Engineer: The target is a NIPSNAP domain-containing protein from Alphaproteobacteria: MTLSAISRYRGGAIDEVAPLARTLKGIYLKYGVGYRLSRFQTGPNEGEWLVIVTYADATAYEKAQALLAQDLECQQVFIEIAKFAKRISREMVVDLDL

The starting antibody Fv, numbered sequentially along each chain: VH: QVQLQESGPGLVKPSETLSLTCTVSGGSISSIAYSWGWIRQPPGKGLEWIGSILSIGHTEYNPSLKSRVTISVDTSKNQFSLKMNSMTAADTAVYYCARRRAMDFDRDDSPAAWGFGYWGQGTLVTVSS VL: QSALTQPPSVSGAPGQRVAISCTGSSANIGRYGNVHWYQQLPRTAPKLLIYGNNKRASGVPDRFSGSQSGTSASLVITGLQPEDEADYFCQSYDSRLKSLVFGTGTKVTVL

Co-folded model of the target and the binder:
């Protein structure tokens, strides 16, 4: 079953976020991992960033986490993000193939 | 406390392959919290990162050296190794093994990248006829 | 050309302040401002001194401090002591070279 990590971030203007997100998407693609960035337009989280990272299954998730943790540029990107944004939540979801 | 120790030949002939081993004690190489690196220092010169490995076998290499470098891990012996092909006089250096923290995405706080916190003593490798 | 350039040497009397510059580019320090510093005593392995621009490694005295701005970083030693005589290297990631890179090194001499 497909797994996704859903993260909310607060902070960062689009011109700060977009270049880092493009770099991060390219890094995730190198390891076969799906990456999508959205922004909440309404509701209690309006203005926050929504990051959805998709893994083929639980085994793919564990392998990808280890590989990304060592990736030198991935580390640098998250250090830069931490300068202007804060992760509010991170949750794992399982896609129901209905 | 973690300790790292390099071992291997101190003399290598030109065009031959260098083979070094780093033995880890006081800690486990199997932990995915750390990556294990090789760094070299030519006499009187600065430091050059060669590459790093995770216990699961994934490697990152300095692109300028990648074509002739292989790093491997043997978790049963708590060791990781360096092989470097086609050695020349320019490869004469002190070779260090070292440990660096890996990033952890599941933590609540912001990730941090650390430098190389633990180093072996280094071993001089001379490339000479 | 080295990706990170440092002065070859600096010197000071005991008790003085010395500063070591690490000059990079938009491909390294200017792109990802995350600089580490190492101390290397004669005939020994490097030892991590400062990480993440300004955080001291365990056991490092507070007379050592680091900073980063733009494409450059600095290591400052206040209250210079004889045991501070060593080589000092900065280190960062270079996105053009796709490699960890170390500075050219600075020898600190205590007069």

Analyst: All structures, and all verdicts on binding, are computed rather than measured.

Engineer: Does heavy D106Q, in CDR-H3, sacrifice binding strength?

Analyst: No, predicted strength is about the same. The aspartate's salt bridge to target R90 and hydrogen bond to Y61 disappear, and glutamine only grazes R87. Heavy D108 gains a salt bridge to target R87, perhaps compensating. The starting design stays.

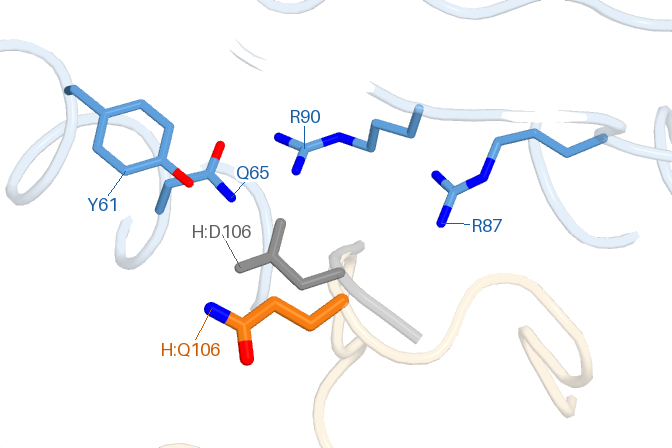
Heavy D106Q near target Y61, R87 and R90, with the old side chain gray, the new one orange and the target blue. These views use one predicted model apiece and draw its polar contacts as dashes; the text goes by what most predictions agree on, which may be fewer bonds.

Engineer: Tell me whether light N34P, in CDR-L1, gains or loses affinity.

Analyst: It loses a great deal of predicted affinity, and no reliable pose emerges. Asparagine hydrogen-bonds to target Q76 and rests against I79. Proline cannot make that side-chain bond and may distort the loop.

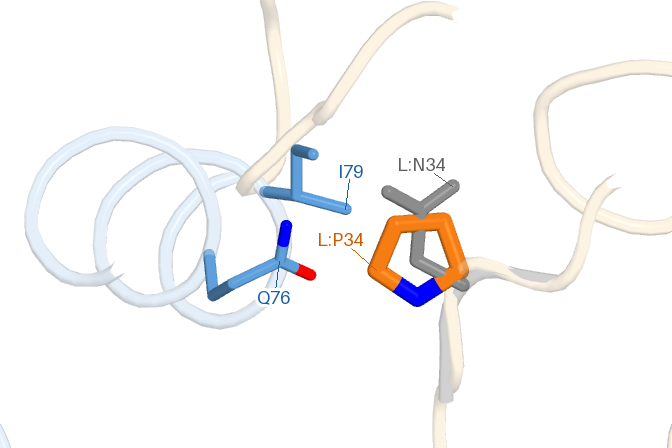
Light N34P, laid onto the earlier pose, with target Q76 and I79.

Engineer: Would light Y93R, in CDR-L3, hurt how this binder sticks?

Analyst: Yes, it's predicted to hurt badly, leaving the pose uncertain. Tyrosine lies against target L72, E73 and Q76. Despite the acids nearby, a flexible cation apparently cannot replace that broad ring.

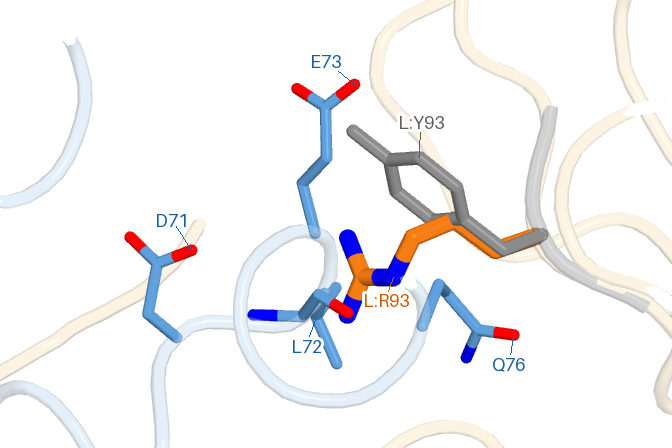
Light Y93R, laid onto the earlier pose, with target D71, L72, E73 and Q76.

Engineer: What would you expect heavy L54I, in CDR-H2, to do to binding?

Analyst: Probably strengthen it. Isoleucine keeps leucine's contacts with target A66 and Q70 and adds L67, so its branching may fit this helix better. This becomes the best design so far.

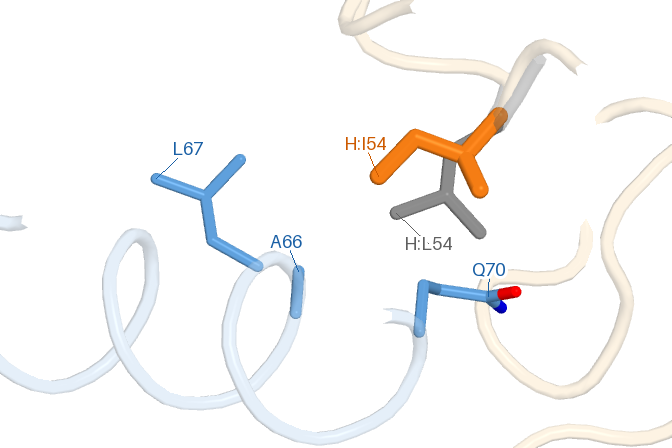
Heavy L54I with target A66, L67 and Q70.

Engineer: On that design, does heavy P111M sacrifice strength?

Analyst: No, predicted strength is roughly preserved. This CDR-H3 proline touches target F78 and A82, while methionine finds no steady partner. New contacts from heavy M103 and A113 may offset that. The swap isn't kept.

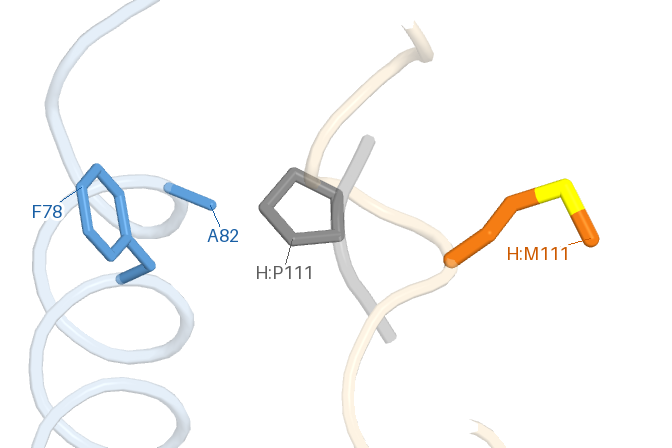
Heavy P111M with target F78 and A82.

Engineer: Tell me whether light R31N, in CDR-L1, gains or loses affinity.

Analyst: Predicted affinity falls sharply. Arginine forms a salt bridge with target E73, whereas the shorter, neutral asparagine just brushes E80. Reach and positive charge both seem useful here.

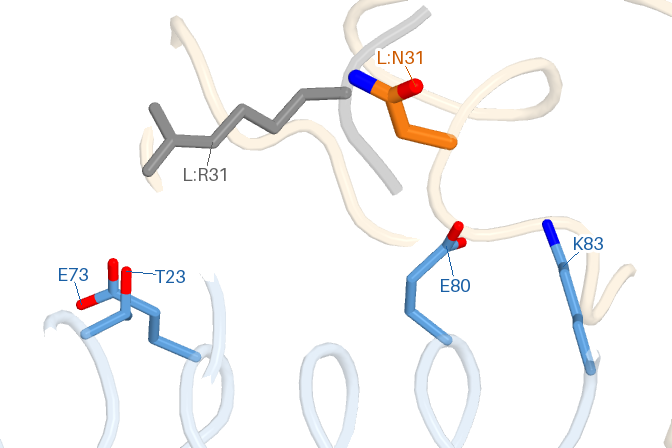
Light R31N with target T23, E73, E80 and K83.

Engineer: Would light L100W, in CDR-L3, hurt binding?

Analyst: Yes, it's predicted to hurt greatly. Both side chains touch target L72, though heavy A102 loses target Q70. Tryptophan may be too bulky, but the contacts don't explain so large a drop.

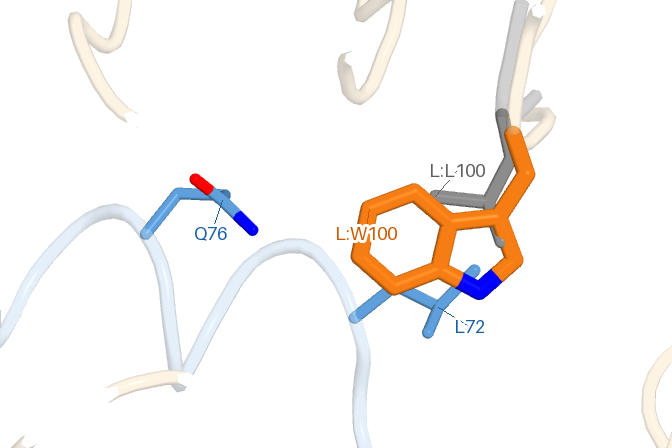
Light L100W with target L72 and Q76.

Engineer: What should light Y32R, in CDR-L1, do?

Analyst: Probably weaken binding severely. Tyrosine hydrogen-bonds to target E73 and lies along Q76, V77 and E80; arginine touches only K83. Light R31, G33 and N34 each lose a polar contact too, suggesting the ring positions the whole loop.

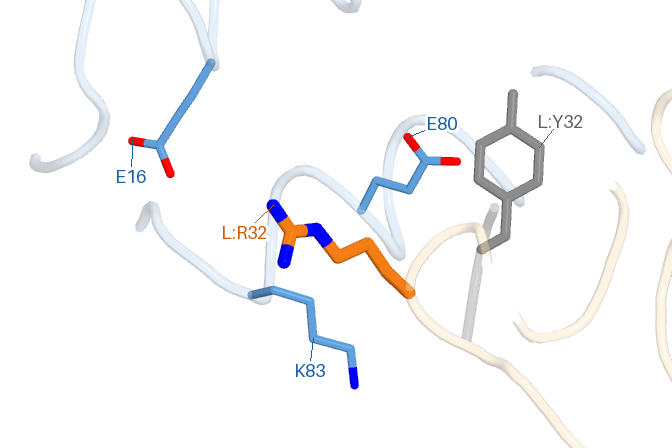
Light Y32R, with the old binder laid onto the new pose, near target E16, E80 and K83.

Engineer: Does heavy I54T/F105S sacrifice strength?

Analyst: Yes, predicted strength falls. Threonine keeps target Q70 but loses A66 and L67. In CDR-H3, serine gives up phenylalanine's packing against target L68, A69, C74 and F78, and its backbone bond to R87. Both swaps remove nonpolar surface, so neither can be singled out.

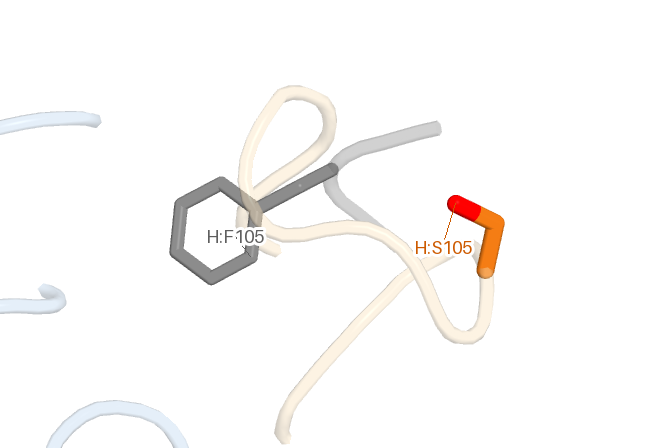
Heavy F105S, with the old binder laid onto the new pose and no target residue close enough to draw.

Engineer: Tell me whether heavy F105D alone gains or loses affinity.

Analyst: It loses affinity in the model. Like serine, aspartate makes no lasting contact. That largely nonpolar target patch probably suits a ring better than a small polar group.

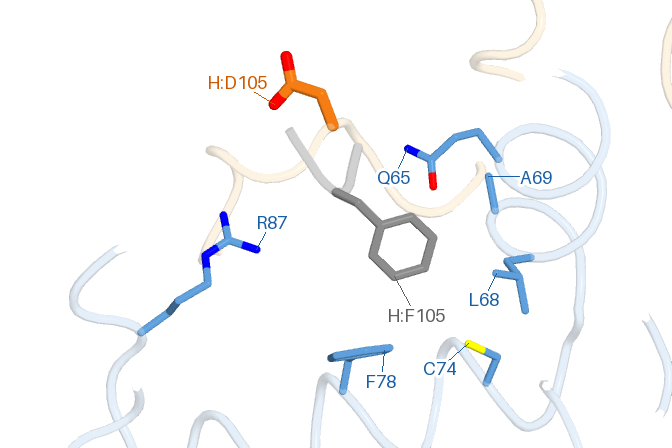
Heavy F105D with target L68, A69, C74, F78 and R87.

Engineer: Would heavy R100F, in CDR-H3, hurt binding?

Analyst: No, likely no real effect. A hydrogen bond to target Q75 gives way to packing against L72, apparently an even trade. The best design so far still carries only heavy L54I.

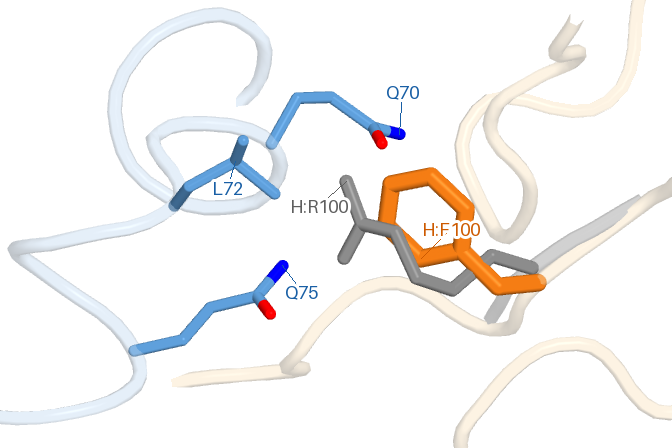
Heavy R100F with target Q70, L72 and Q75.

Engineer: What do you expect from heavy Y34K/light L100E?

Analyst: Probably much weaker binding. In CDR-H1, lysine loses the backbone hydrogen bond that tyrosine makes to target Q70. Glutamate still touches target L72, but puts charge against a greasy side chain. Either swap could be responsible.

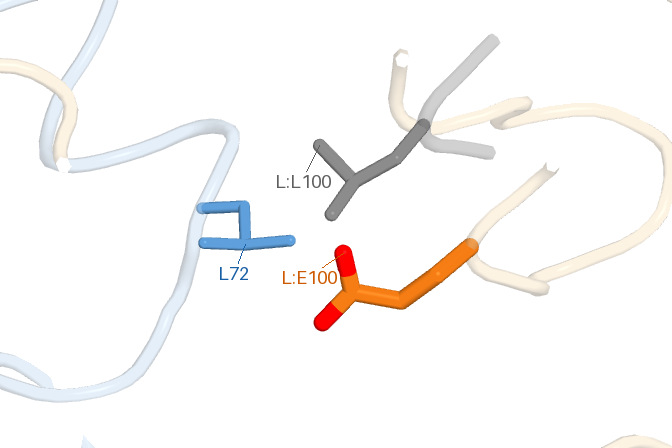
Light L100E with target L72.

Engineer: Does heavy D108L/W114F, both in CDR-H3, sacrifice strength?

Analyst: No, predicted strength improves. Aspartate only skims target R87, while leucine settles against R87 and F78. Neither residue at heavy 114 holds a target contact. The added packing is a plausible cause, but the swaps aren't separated. Both join the best design so far.

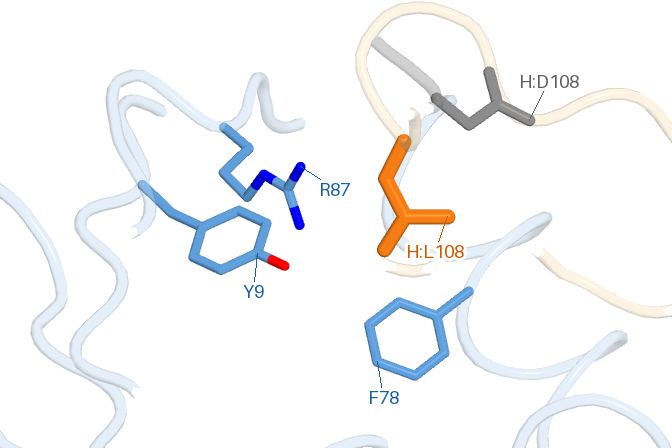
Heavy D108L with target Y9, F78 and R87.

Engineer: Tell me whether heavy L108F/light R31S then gains or loses affinity.

Analyst: Predicted affinity drops steeply, with no dependable pose. Serine cannot reproduce arginine's salt bridge to target E73 or, presumably, its hydrogen bond to T23. Phenylalanine might crowd target F78 and R87. This echoes light R31N, though the blame can't be divided.

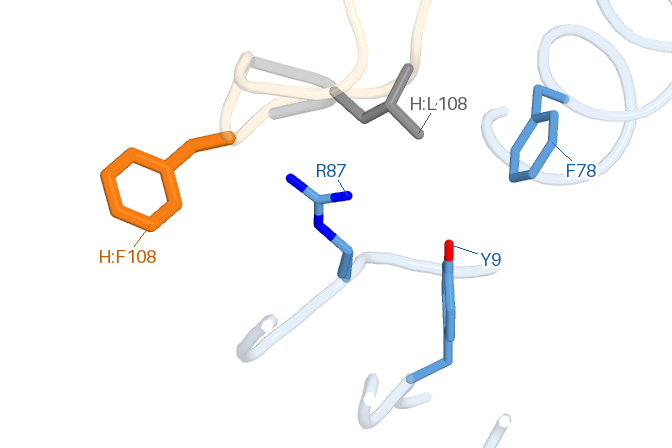
Heavy L108F, laid onto the earlier pose, with target Y9, F78 and R87.

Engineer: Would heavy E60D/light Y32W hurt binding?

Analyst: Yes, it's predicted to hurt. In CDR-H2, the shorter aspartate loses glutamate's hydrogen bond to target Q70. Tryptophan keeps target Q76 and V77 and gains a backbone bond to K83, but both light 32 and R31 lose their bonds to E73. Either swap may contribute.

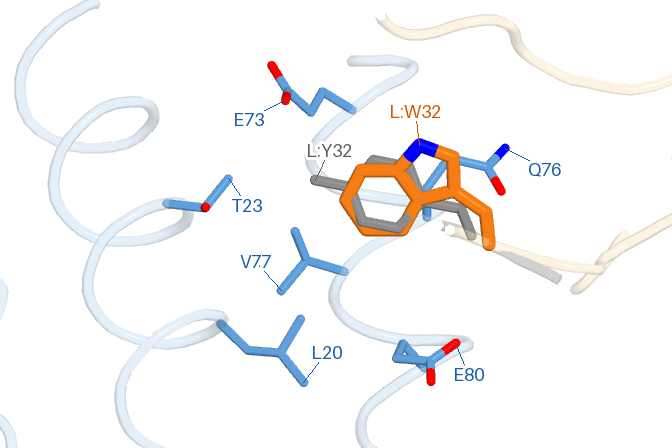
Light Y32W with target E73, Q76, V77 and E80.

Engineer: What should heavy S35V, in CDR-H1, do?

Analyst: Probably strengthen binding. Serine has no stable contact, while valine nestles against target Q70, and heavy H58 gains a hydrogen bond to it. A snugger fit there seems to outweigh losses such as heavy L108's contact with target F78. The swap is kept.

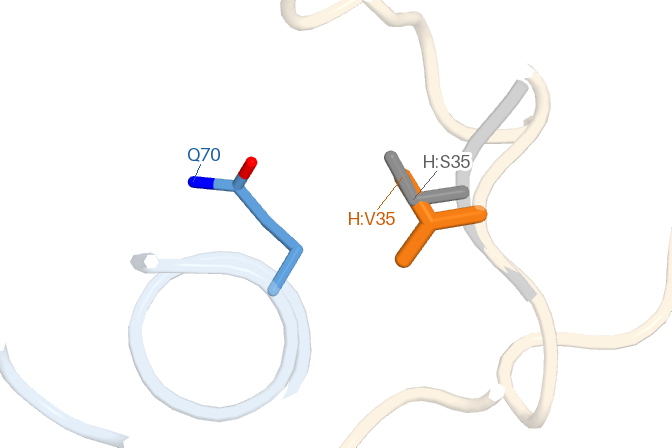
Heavy S35V with target Q70.

Engineer: Which design is best overall?

Analyst: Heavy S35V/L54I/D108L/W114F with the light chain unchanged. It is predicted to bind far better than the start, with a confidently modelled interface: VH: QVQLQESGPGLVKPSETLSLTCTVSGGSISSIAYVWGWIRQPPGKGLEWIGSIISIGHTEYNPSLKSRVTISVDTSKNQFSLKMNSMTAADTAVYYCARRRAMDFDRLDSPAAFGFGYWGQGTLVTVSS VL: QSALTQPPSVSGAPGQRVAISCTGSSANIGRYGNVHWYQQLPRTAPKLLIYGNNKRASGVPDRFSGSQSGTSASLVITGLQPEDEADYFCQSYDSRLKSLVFGTGTKVTVL

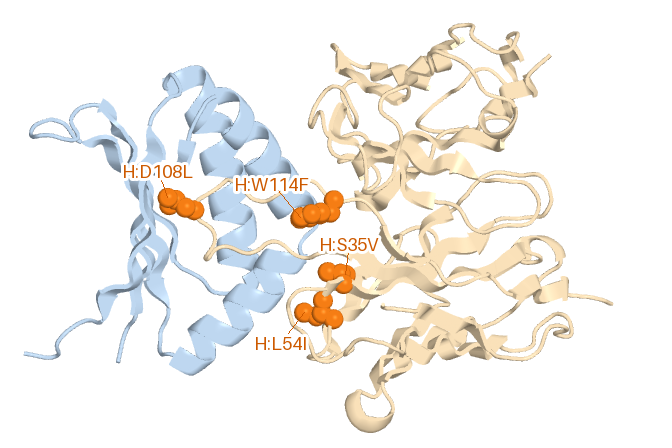
The final complex, target pale blue and binder pale orange, with changed side chains as orange spheres.

Engineer: What does this target want from a binder?

Analyst: The predictions favor preserving the light chain's hold on the target helix from L72 to K83: positive R31 for E73, tyrosines at 32 and 93, hydrogen-bonding N34 and a modestly sized nonpolar L100.

On the heavy chain, they favor branched nonpolar residues at 35 and 54 around target Q70, and F105 against target L68 and F78. Leucine at heavy 108, beside target R87, is favored together with F114. Heavy 100, 106 and 111 each tolerate the swap tried.

They argue against trading light-chain tyrosines for arginine, removing light R31's charge, proline at light 34, tryptophan at light 100 and small polar residues at heavy 105.